Mutational analysis of a minibinder against a viral 2OG-Fe(II) oxygenase

The target is a 2OG-Fe(II) oxygenase protein from an unclassified member of the Caudoviricetes. Its site combines a helical face, bearing Asp56, Arg60, Ile63, Thr64, Arg67 and Arg74, with neighboring loops around Asn49 and from Gln85 to Val91, along with Arg117 and His180. All structures and outcomes described here are computed, and none is measured.

The target sequence, possibly a single domain of the protein, is: MKLIDYVMVLDNVLDHQTCHQIIDKFQSHGELESQRREGLYQFDQLNLNTAGPNWDGELRTIITALRGSLTTYRQEVPTSGWPQQFGWEQVRMKRYLPNDNDQFPVHVDVADYKSARRFLVFFMYLNDVDEGGETTFPELNVAVKPKAGRVLIFPPMWQYPHTGEKPISAPKFIIGSYLHYV

The starting design, a 65-residue minibinder, is: MVIIESGKLIEVFVSARGLTEEEKEKAIEEAIEVGKKLKKENPDKEVEVIAFGYPDEHFYFKEIN

Predicted starting complex, target first:
Amino acid sequence: MKLIDYVMVLDNVLDHQTCHQIIDKFQSHGELESQRREGLYQFDQLNLNTAGPNWDGELRTIITALRGSLTTYRQEVPTSGWPQQFGWEQVRMKRYLPNDNDQFPVHVDVADYKSARRFLVFFMYLNDVDEGGETTFPELNVAVKPKAGRVLIFPPMWQYPHTGEKPISAPKFIIGSYLHYV
Amino acid sequence: MVIIESGKLIEVFVSARGLTEEEKEKAIEEAIEVGKKLKKENPDKEVEVIAFGYPDEHFYFKEIN
């Protein structure tokens, strides 16, 4: 198995109408958490687990979709070394504006003790971005284009540095979660 | 408690929003018993319990065998 063999892209995991409805609800949400750290990362975020009971329906839909993609991943990737018990990290939704600033420079998702529980990454793209907005893996020469209902799955460890490139043609909406050791 | 069936997957969802730890544990135990009954009735399906809506780093997830 090569490093790229642990990176999976699945299309049509969530239907376009549902993606659009989730985006509309996010855009109508009263308060987003601005995650703006100069020289590091720039985006807006909402923790869907704590955003209020009116998000429970969307949470169930998202969790079901991510769970379906996990079934596919486990069929294609060796999992004998996985923990017997694991949990899902709180579901967060991010918005990158096409403002020549919002981005996430190259990083790894397990960067310290606080993130060390993570063992699998799930990104769900909610819209198409025709220009910009790719998730890139520079050491693998892979770029994953945002596409409504697409899920990207990969390990969070130091072997998988990646970026969130600036969106150009449209804002980018992405949902993230992780599997955790528990 | 919300039960969602999609293909060969049955999910028993529990919202733990506003529950104490004791109330959450009890709700999860009840959902597991529902899940066991669903697995017995649907042996060819995957059955799982999920509890969410609380601020912990991860939410509860259990596959019912």

Each round mutates the current lead, initially the starting design, and is compared with it.

Round 1 tests Tyr54Ser in a binder loop, where the tyrosine only grazes target Gln90. Predicted affinity increases sharply, and the variant becomes the current lead. The serine makes marginal contact with target Asn49, Thr50 and Gln90. Elsewhere, binder Arg17 gains a hydrogen bond to the backbone of target Gly52 and binder Phe52 reaches target Ile63, while binder Ser15 loses its hydrogen bond to target Asp56. Removing a bulky, little-used ring may let the loop settle better.

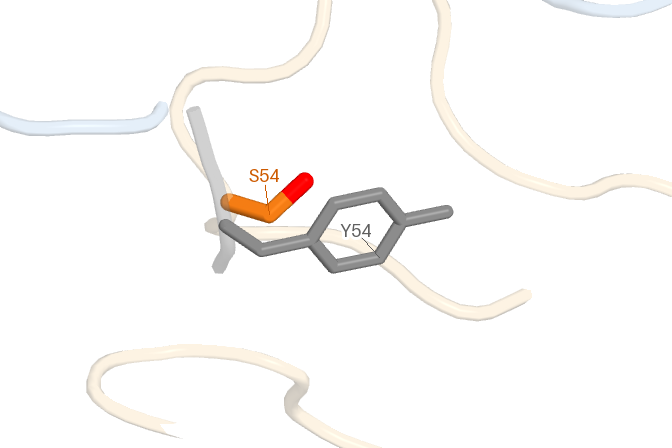
Close-up of binder Tyr54Ser, with the old side chain gray and the new one orange; target residues, blue in other close-ups, are too distant to be drawn. These views use one predicted model apiece and draw its polar contacts as dashes; some don't hold up in repeat predictions, and the text doesn't count them.

Round 2 introduces Glu11Asp on the binder's second strand, shortening a side chain that rests against target Thr64 and hydrogen-bonds to it. The mutation is expected to hurt and is not kept. The aspartate retains the hydrogen bond and forms a salt bridge with target Arg67, but other binder residues lose contacts with target Gly52, Ile63 and Gly87. Binder Glu46 and Glu48 already pair with that arginine, so another carboxylate may crowd it.

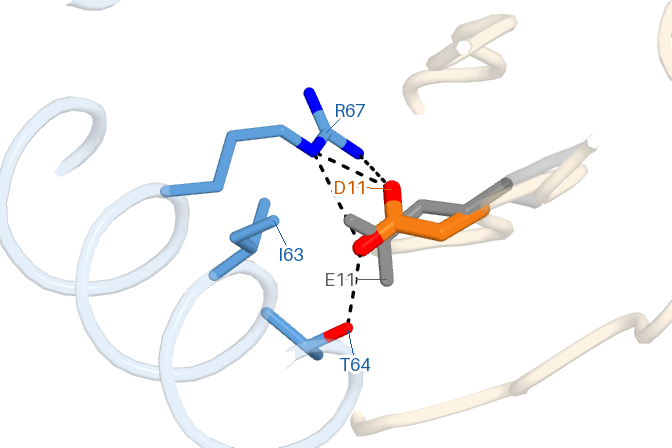
Binder Glu11Asp beside target Ile63, Thr64 and Arg67.

Round 3 combines Leu9Trp+Phe59Trp. Binder Leu9 scarcely reaches target Arg67, whereas binder Phe59, in a loop, nestles among target Ile63, Trp88, Glu89 and Val91. Predicted affinity decreases greatly, and the current lead stands. Binder Trp9 lies against target Gly68 and Thr71, and binder Trp59 adds a hydrogen bond to the backbone of target Trp88 but loses packing with Glu89 and Val91. The indole may fit this pocket poorly, although either mutation could be responsible.

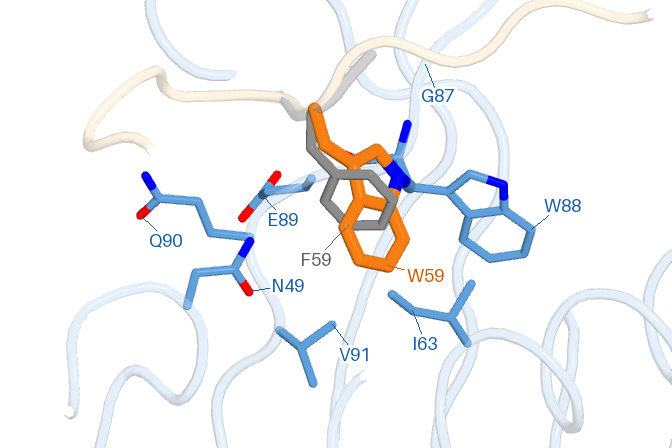
Binder Phe59Trp among target residues including Ile63, Trp88, Glu89 and Val91.

In round 4, Ile4Leu+Glu63Asp alters the binder's first and fourth strands. The isoleucine leans on target Arg60, and the glutamate forms salt bridges with target Arg67 and Arg74. The pair is expected to hurt badly and is dropped. The leucine only brushes Arg60 on the target, and the aspartate makes neither salt bridge. Altered branching and shorter reach are both plausible causes, and this round cannot separate them.

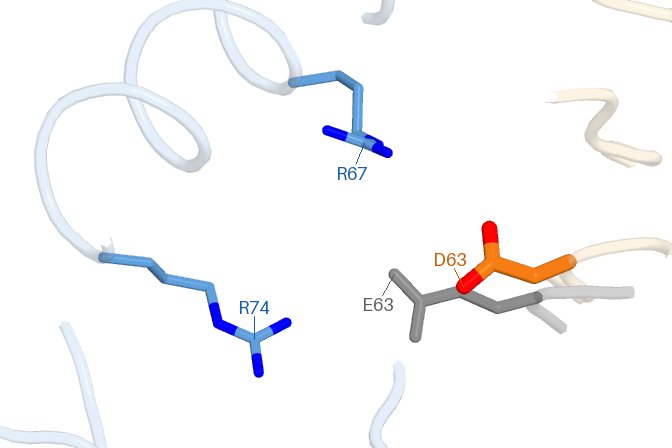
Binder Glu63Asp with target Arg67 and Arg74.

Round 5 tests Arg17His. This binder loop arginine lies over target Gly52 and Pro53, hydrogen-bonds to the target backbone at Asn49 and Gly52, and forms a salt bridge with target Asp56. Predicted affinity decreases, so arginine stays. Histidine preserves the packing but loses the backbone bonds and offers target Asp56 only a hydrogen bond. A shorter, mostly neutral side chain probably serves this acidic spot less well.

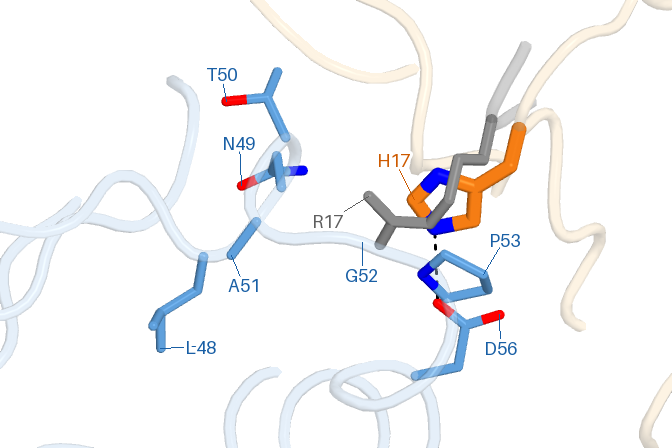
Binder Arg17His near target Asn49, Gly52, Pro53 and Asp56.

Round 6 makes His58Glu, replacing a loop histidine that contacts target Gly87, His180 and Val182 and hydrogen-bonds to target Arg117. The change is expected to hurt and is set aside. The glutamate forms a salt bridge with target Arg117 but gives up target Gly87 and Val182. Neighboring binder Glu57 switches from target Arg117 to Arg92 and approaches the like charge of target Glu89. Lost packing and competition between adjacent acids may outweigh the new ion pair.

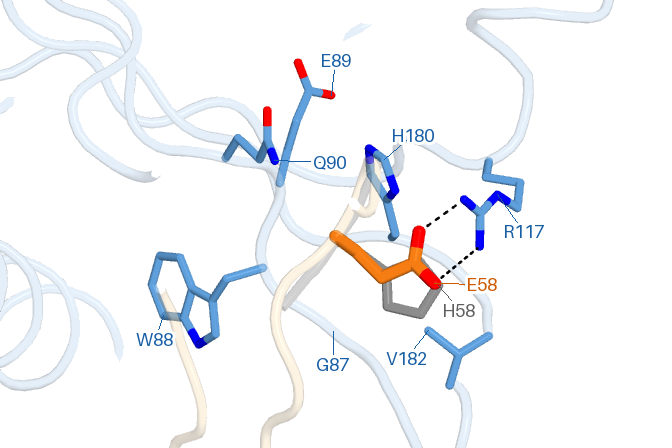
Binder His58Glu with target residues including Gly87, Arg117, His180 and Val182.

Round 7 applies Leu9Phe+Glu57Lys. Binder Leu9 is at the fringe of target Arg67, while binder Glu57 has a salt bridge to target Arg117 and a main-chain hydrogen bond with target Gln90. A large decrease in predicted affinity follows, and neither mutation is kept. The phenylalanine meets target Arg67 and Gly68, and the lysine keeps the main-chain bond without the salt bridge. A positive charge near target Arg117 is a likely liability, though its effect is not isolated.

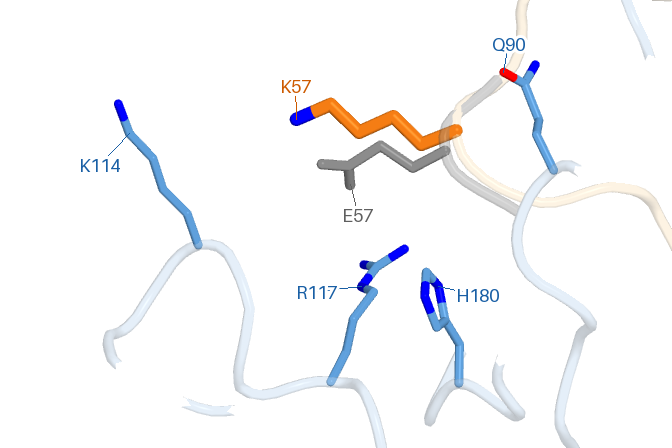
Binder Glu57Lys with target Gln90, Lys114, Arg117 and His180.

Round 8 combines Glu11Asp+Glu48Ala. Binder Glu11 hydrogen-bonds to target Thr64, and binder Glu48, on the third strand, lies against target Arg67 in a salt bridge. Predicted affinity increases greatly, and both mutations enter the current lead. Binder Asp11 takes over the salt bridge while holding target Thr64, and binder Ala48 still touches the arginine. Binder Glu46 moves from target Arg67 to Thr71, and binder Ile4 gains contact with target Thr64. Since Glu11Asp alone is unfavorable, the alanine probably relieves acidic crowding around the aspartate. Glu48Ala by itself is untested.

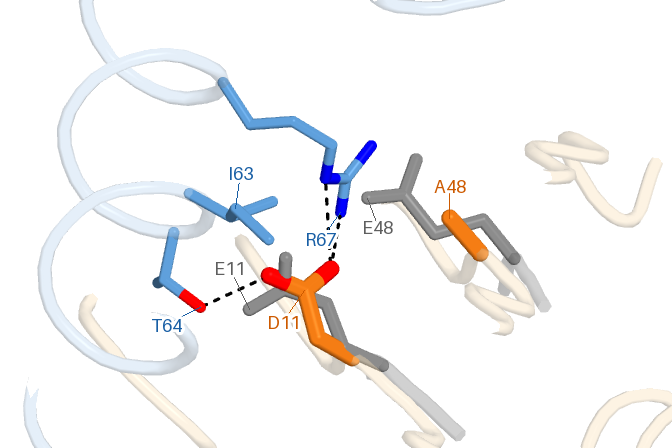
Binder Glu11Asp+Glu48Ala beside target Ile63, Thr64 and Arg67.

Round 9 tests Arg17Tyr, where the arginine now rests on target Pro53 and pairs with target Asp56. This is expected to hurt severely, and the current lead is unchanged. The tyrosine spreads over target Gly52, Pro53 and Asp56 and hydrogen-bonds to the target backbone at Asn49 and Gly52. However, the salt bridge disappears, as does the bond from binder His58 to target Arg117. Broader contact apparently cannot replace the positive charge.

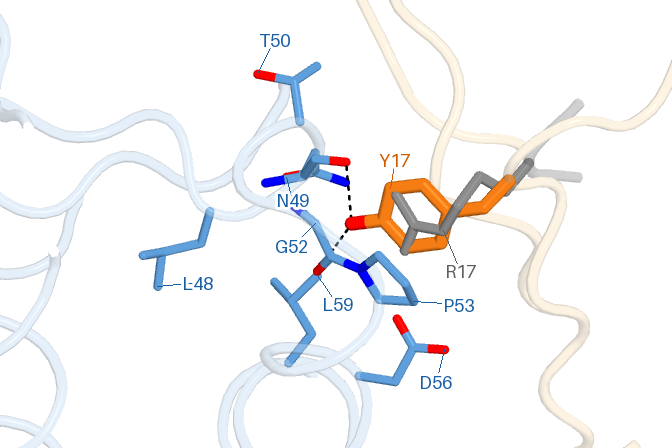
Binder Arg17Tyr near target Asn49, Gly52, Pro53 and Asp56.

Round 10 introduces Asp56Tyr in the binder, at a loop residue whose backbone hydrogen-bonds to target Gln90. Predicted affinity decreases, and the aspartate is retained. The backbone bond survives, and the ring finds no partner on the target. Binder Leu9 gains contact with target Thr64 and binder Glu46 pairs with target Arg74, so the contacts do not explain the decline.

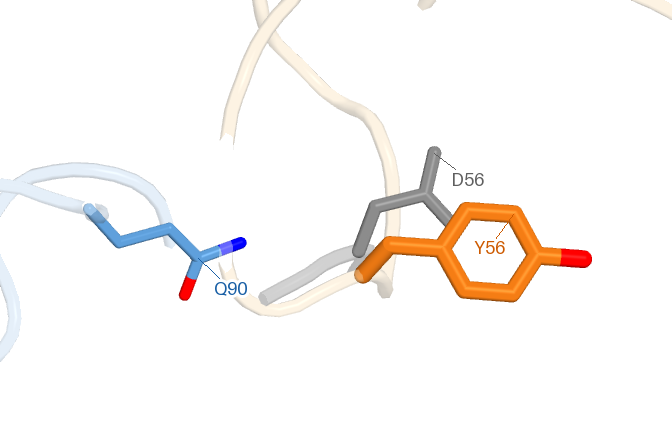
Binder Asp56Tyr next to target Gln90.

Round 11 makes Asp56Leu at the same binder position, again replacing the aspartate whose backbone holds target Gln90. Leucine is also expected to hurt and is not adopted. Its contacts match those of the tyrosine variant. Together, the two results suggest that a small, polar residue suits the shape or solvent exposure of this loop.

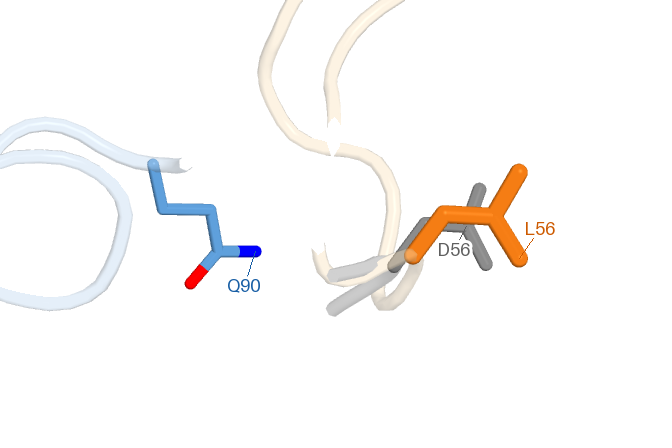
Binder Asp56Leu next to target Gln90.

In round 12, Arg17Asn+Glu63Gln replaces the binder residues that form salt bridges with target Asp56 and Arg74, respectively. Predicted affinity decreases steeply, and the pair is discarded. The asparagine still touches target Pro53 and hydrogen-bonds to target Asp56, while the glutamine only skims target Arg67. Loss of charge pairing is a likely cause, but the share of each mutation is unknown.

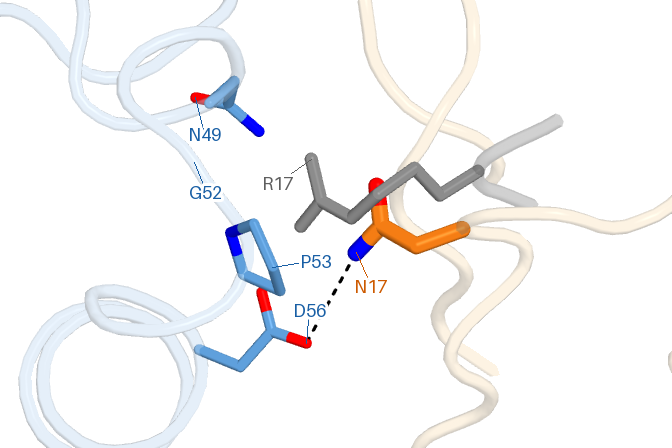
Binder Arg17Asn with target Asn49, Gly52, Pro53 and Asp56.

Round 13 tests His58Pro, removing the histidine that touches target Gly87, His180 and Val182 and hydrogen-bonds to target Arg117. The mutation is expected to help and joins the current lead. Proline forgoes that hydrogen bond and fits against target Gly87, Trp88, Arg117 and His180. Binder Glu57 rearranges against target Glu89 and Gln90, and binder Glu46 gains a salt bridge with target Arg74. The compact ring may fill this surface well while stiffening the loop.

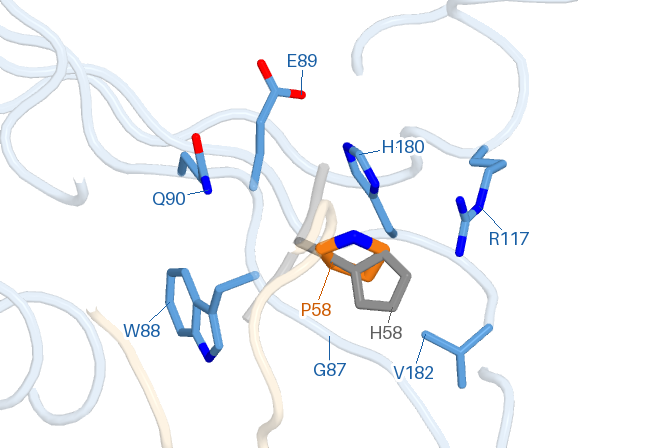
Binder His58Pro with target residues including Gly87, Trp88, Arg117 and His180.

Round 14 applies Arg17Met+Glu63Ile, making the binder's partners for target Asp56 and Arg74 hydrophobic. The result is a large decrease in predicted affinity, and the current lead stands. The methionine lies along target Thr50, Gly52 and Pro53, and the isoleucine hardly reaches target Gln85 and Phe86. Both salt bridges vanish, and binder Glu46 leaves target Thr71 and Arg74 for Arg67. The new nonpolar contacts seem too weak to compensate.

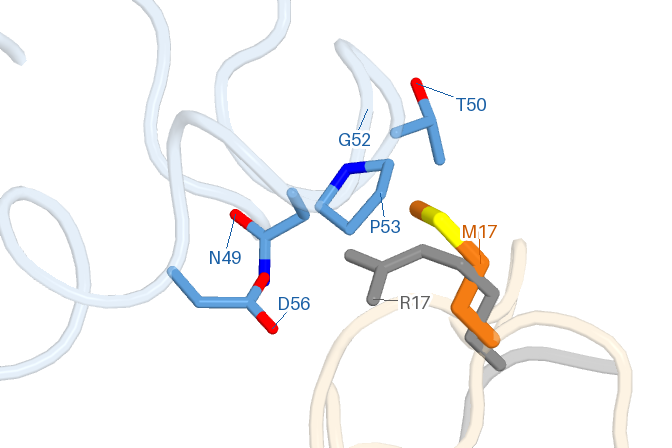
Binder Arg17Met with target Asn49, Thr50, Gly52, Pro53 and Asp56.

Round 15 introduces Phe13Tyr on the binder's second strand, where the ring sits against target Arg60 and Ile63. Predicted affinity is essentially unchanged, and phenylalanine stays. Tyrosine keeps that packing and adds hydrogen bonds to target Thr64 and the backbone of target Arg60, while binder Pro58 and Phe59 lose touch with target Arg117 and Val91, respectively. Those losses, or the cost of desolvating the hydroxyl, may cancel the gain.

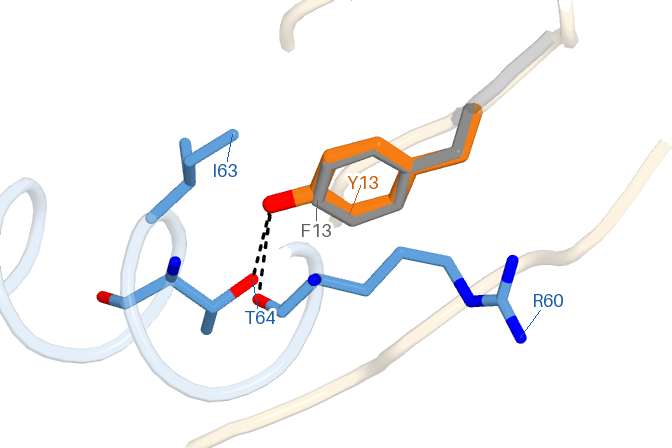
Binder Phe13Tyr beside target Arg60, Ile63 and Thr64.

Round 16 tests Glu63Leu, replacing the glutamate paired with target Arg74. Predicted affinity stays about level, and the mutation is not carried forward. The leucine rests against target Phe86, which may offset the lost salt bridge, and binder Glu46 again shifts to target Arg67. This tolerance hints that losing binder Arg17 weighs heavily in rounds 12 and 14, although glutamine and isoleucine do not pack as leucine does.

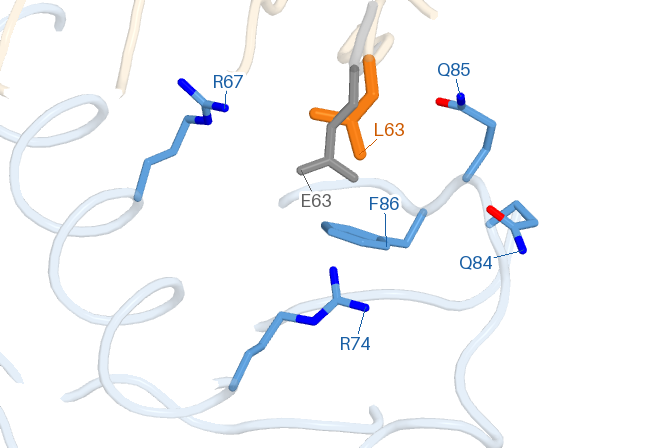
Binder Glu63Leu with target Arg67, Arg74, Gln84, Gln85 and Phe86.

The best design overall is that of round 13, which carries Glu11Asp+Glu48Ala+Tyr54Ser+His58Pro and has far higher predicted affinity than the start. Its sequence is: MVIIESGKLIDVFVSARGLTEEEKEKAIEEAIEVGKKLKKENPDKEVAVIAFGSPDEPFYFKEIN

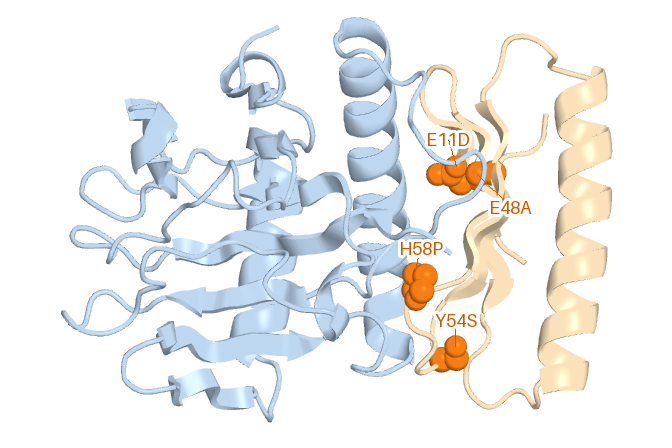
The final complex, with the target pale blue, the binder pale orange and the side chains that differ from the start as orange spheres.

Against the target helix, the predictions favor a binder sheet with nonpolar side chains, Val2, Ile4, Phe13 and Phe52, over the patch around target Arg60 and Ile63, with tyrosine tolerated at binder position 13. They favor arginine at binder position 17 to pair with target Asp56, since every variant lacking it ranks lower. Near target Arg67, they prefer binder Asp11 accompanied by a small, neutral Ala48 to a cluster of acids. Binder position 63 accepts either a glutamate reaching target Arg74 or a leucine reaching target Phe86.

Along the target loop around Trp88 and Gln90, the favored design uses backbone hydrogen bonds and the rings of binder Phe59 and Phe61. In the binder's own loop, the predictions prefer serine to tyrosine at position 54, aspartate to larger hydrophobic residues at 56, and proline at 58, where glutamate is best avoided. They also caution against aromatic residues at binder position 9, leucine at 4, lysine at 57, tryptophan at 59 and aspartate at 63, although that evidence comes only from paired mutations.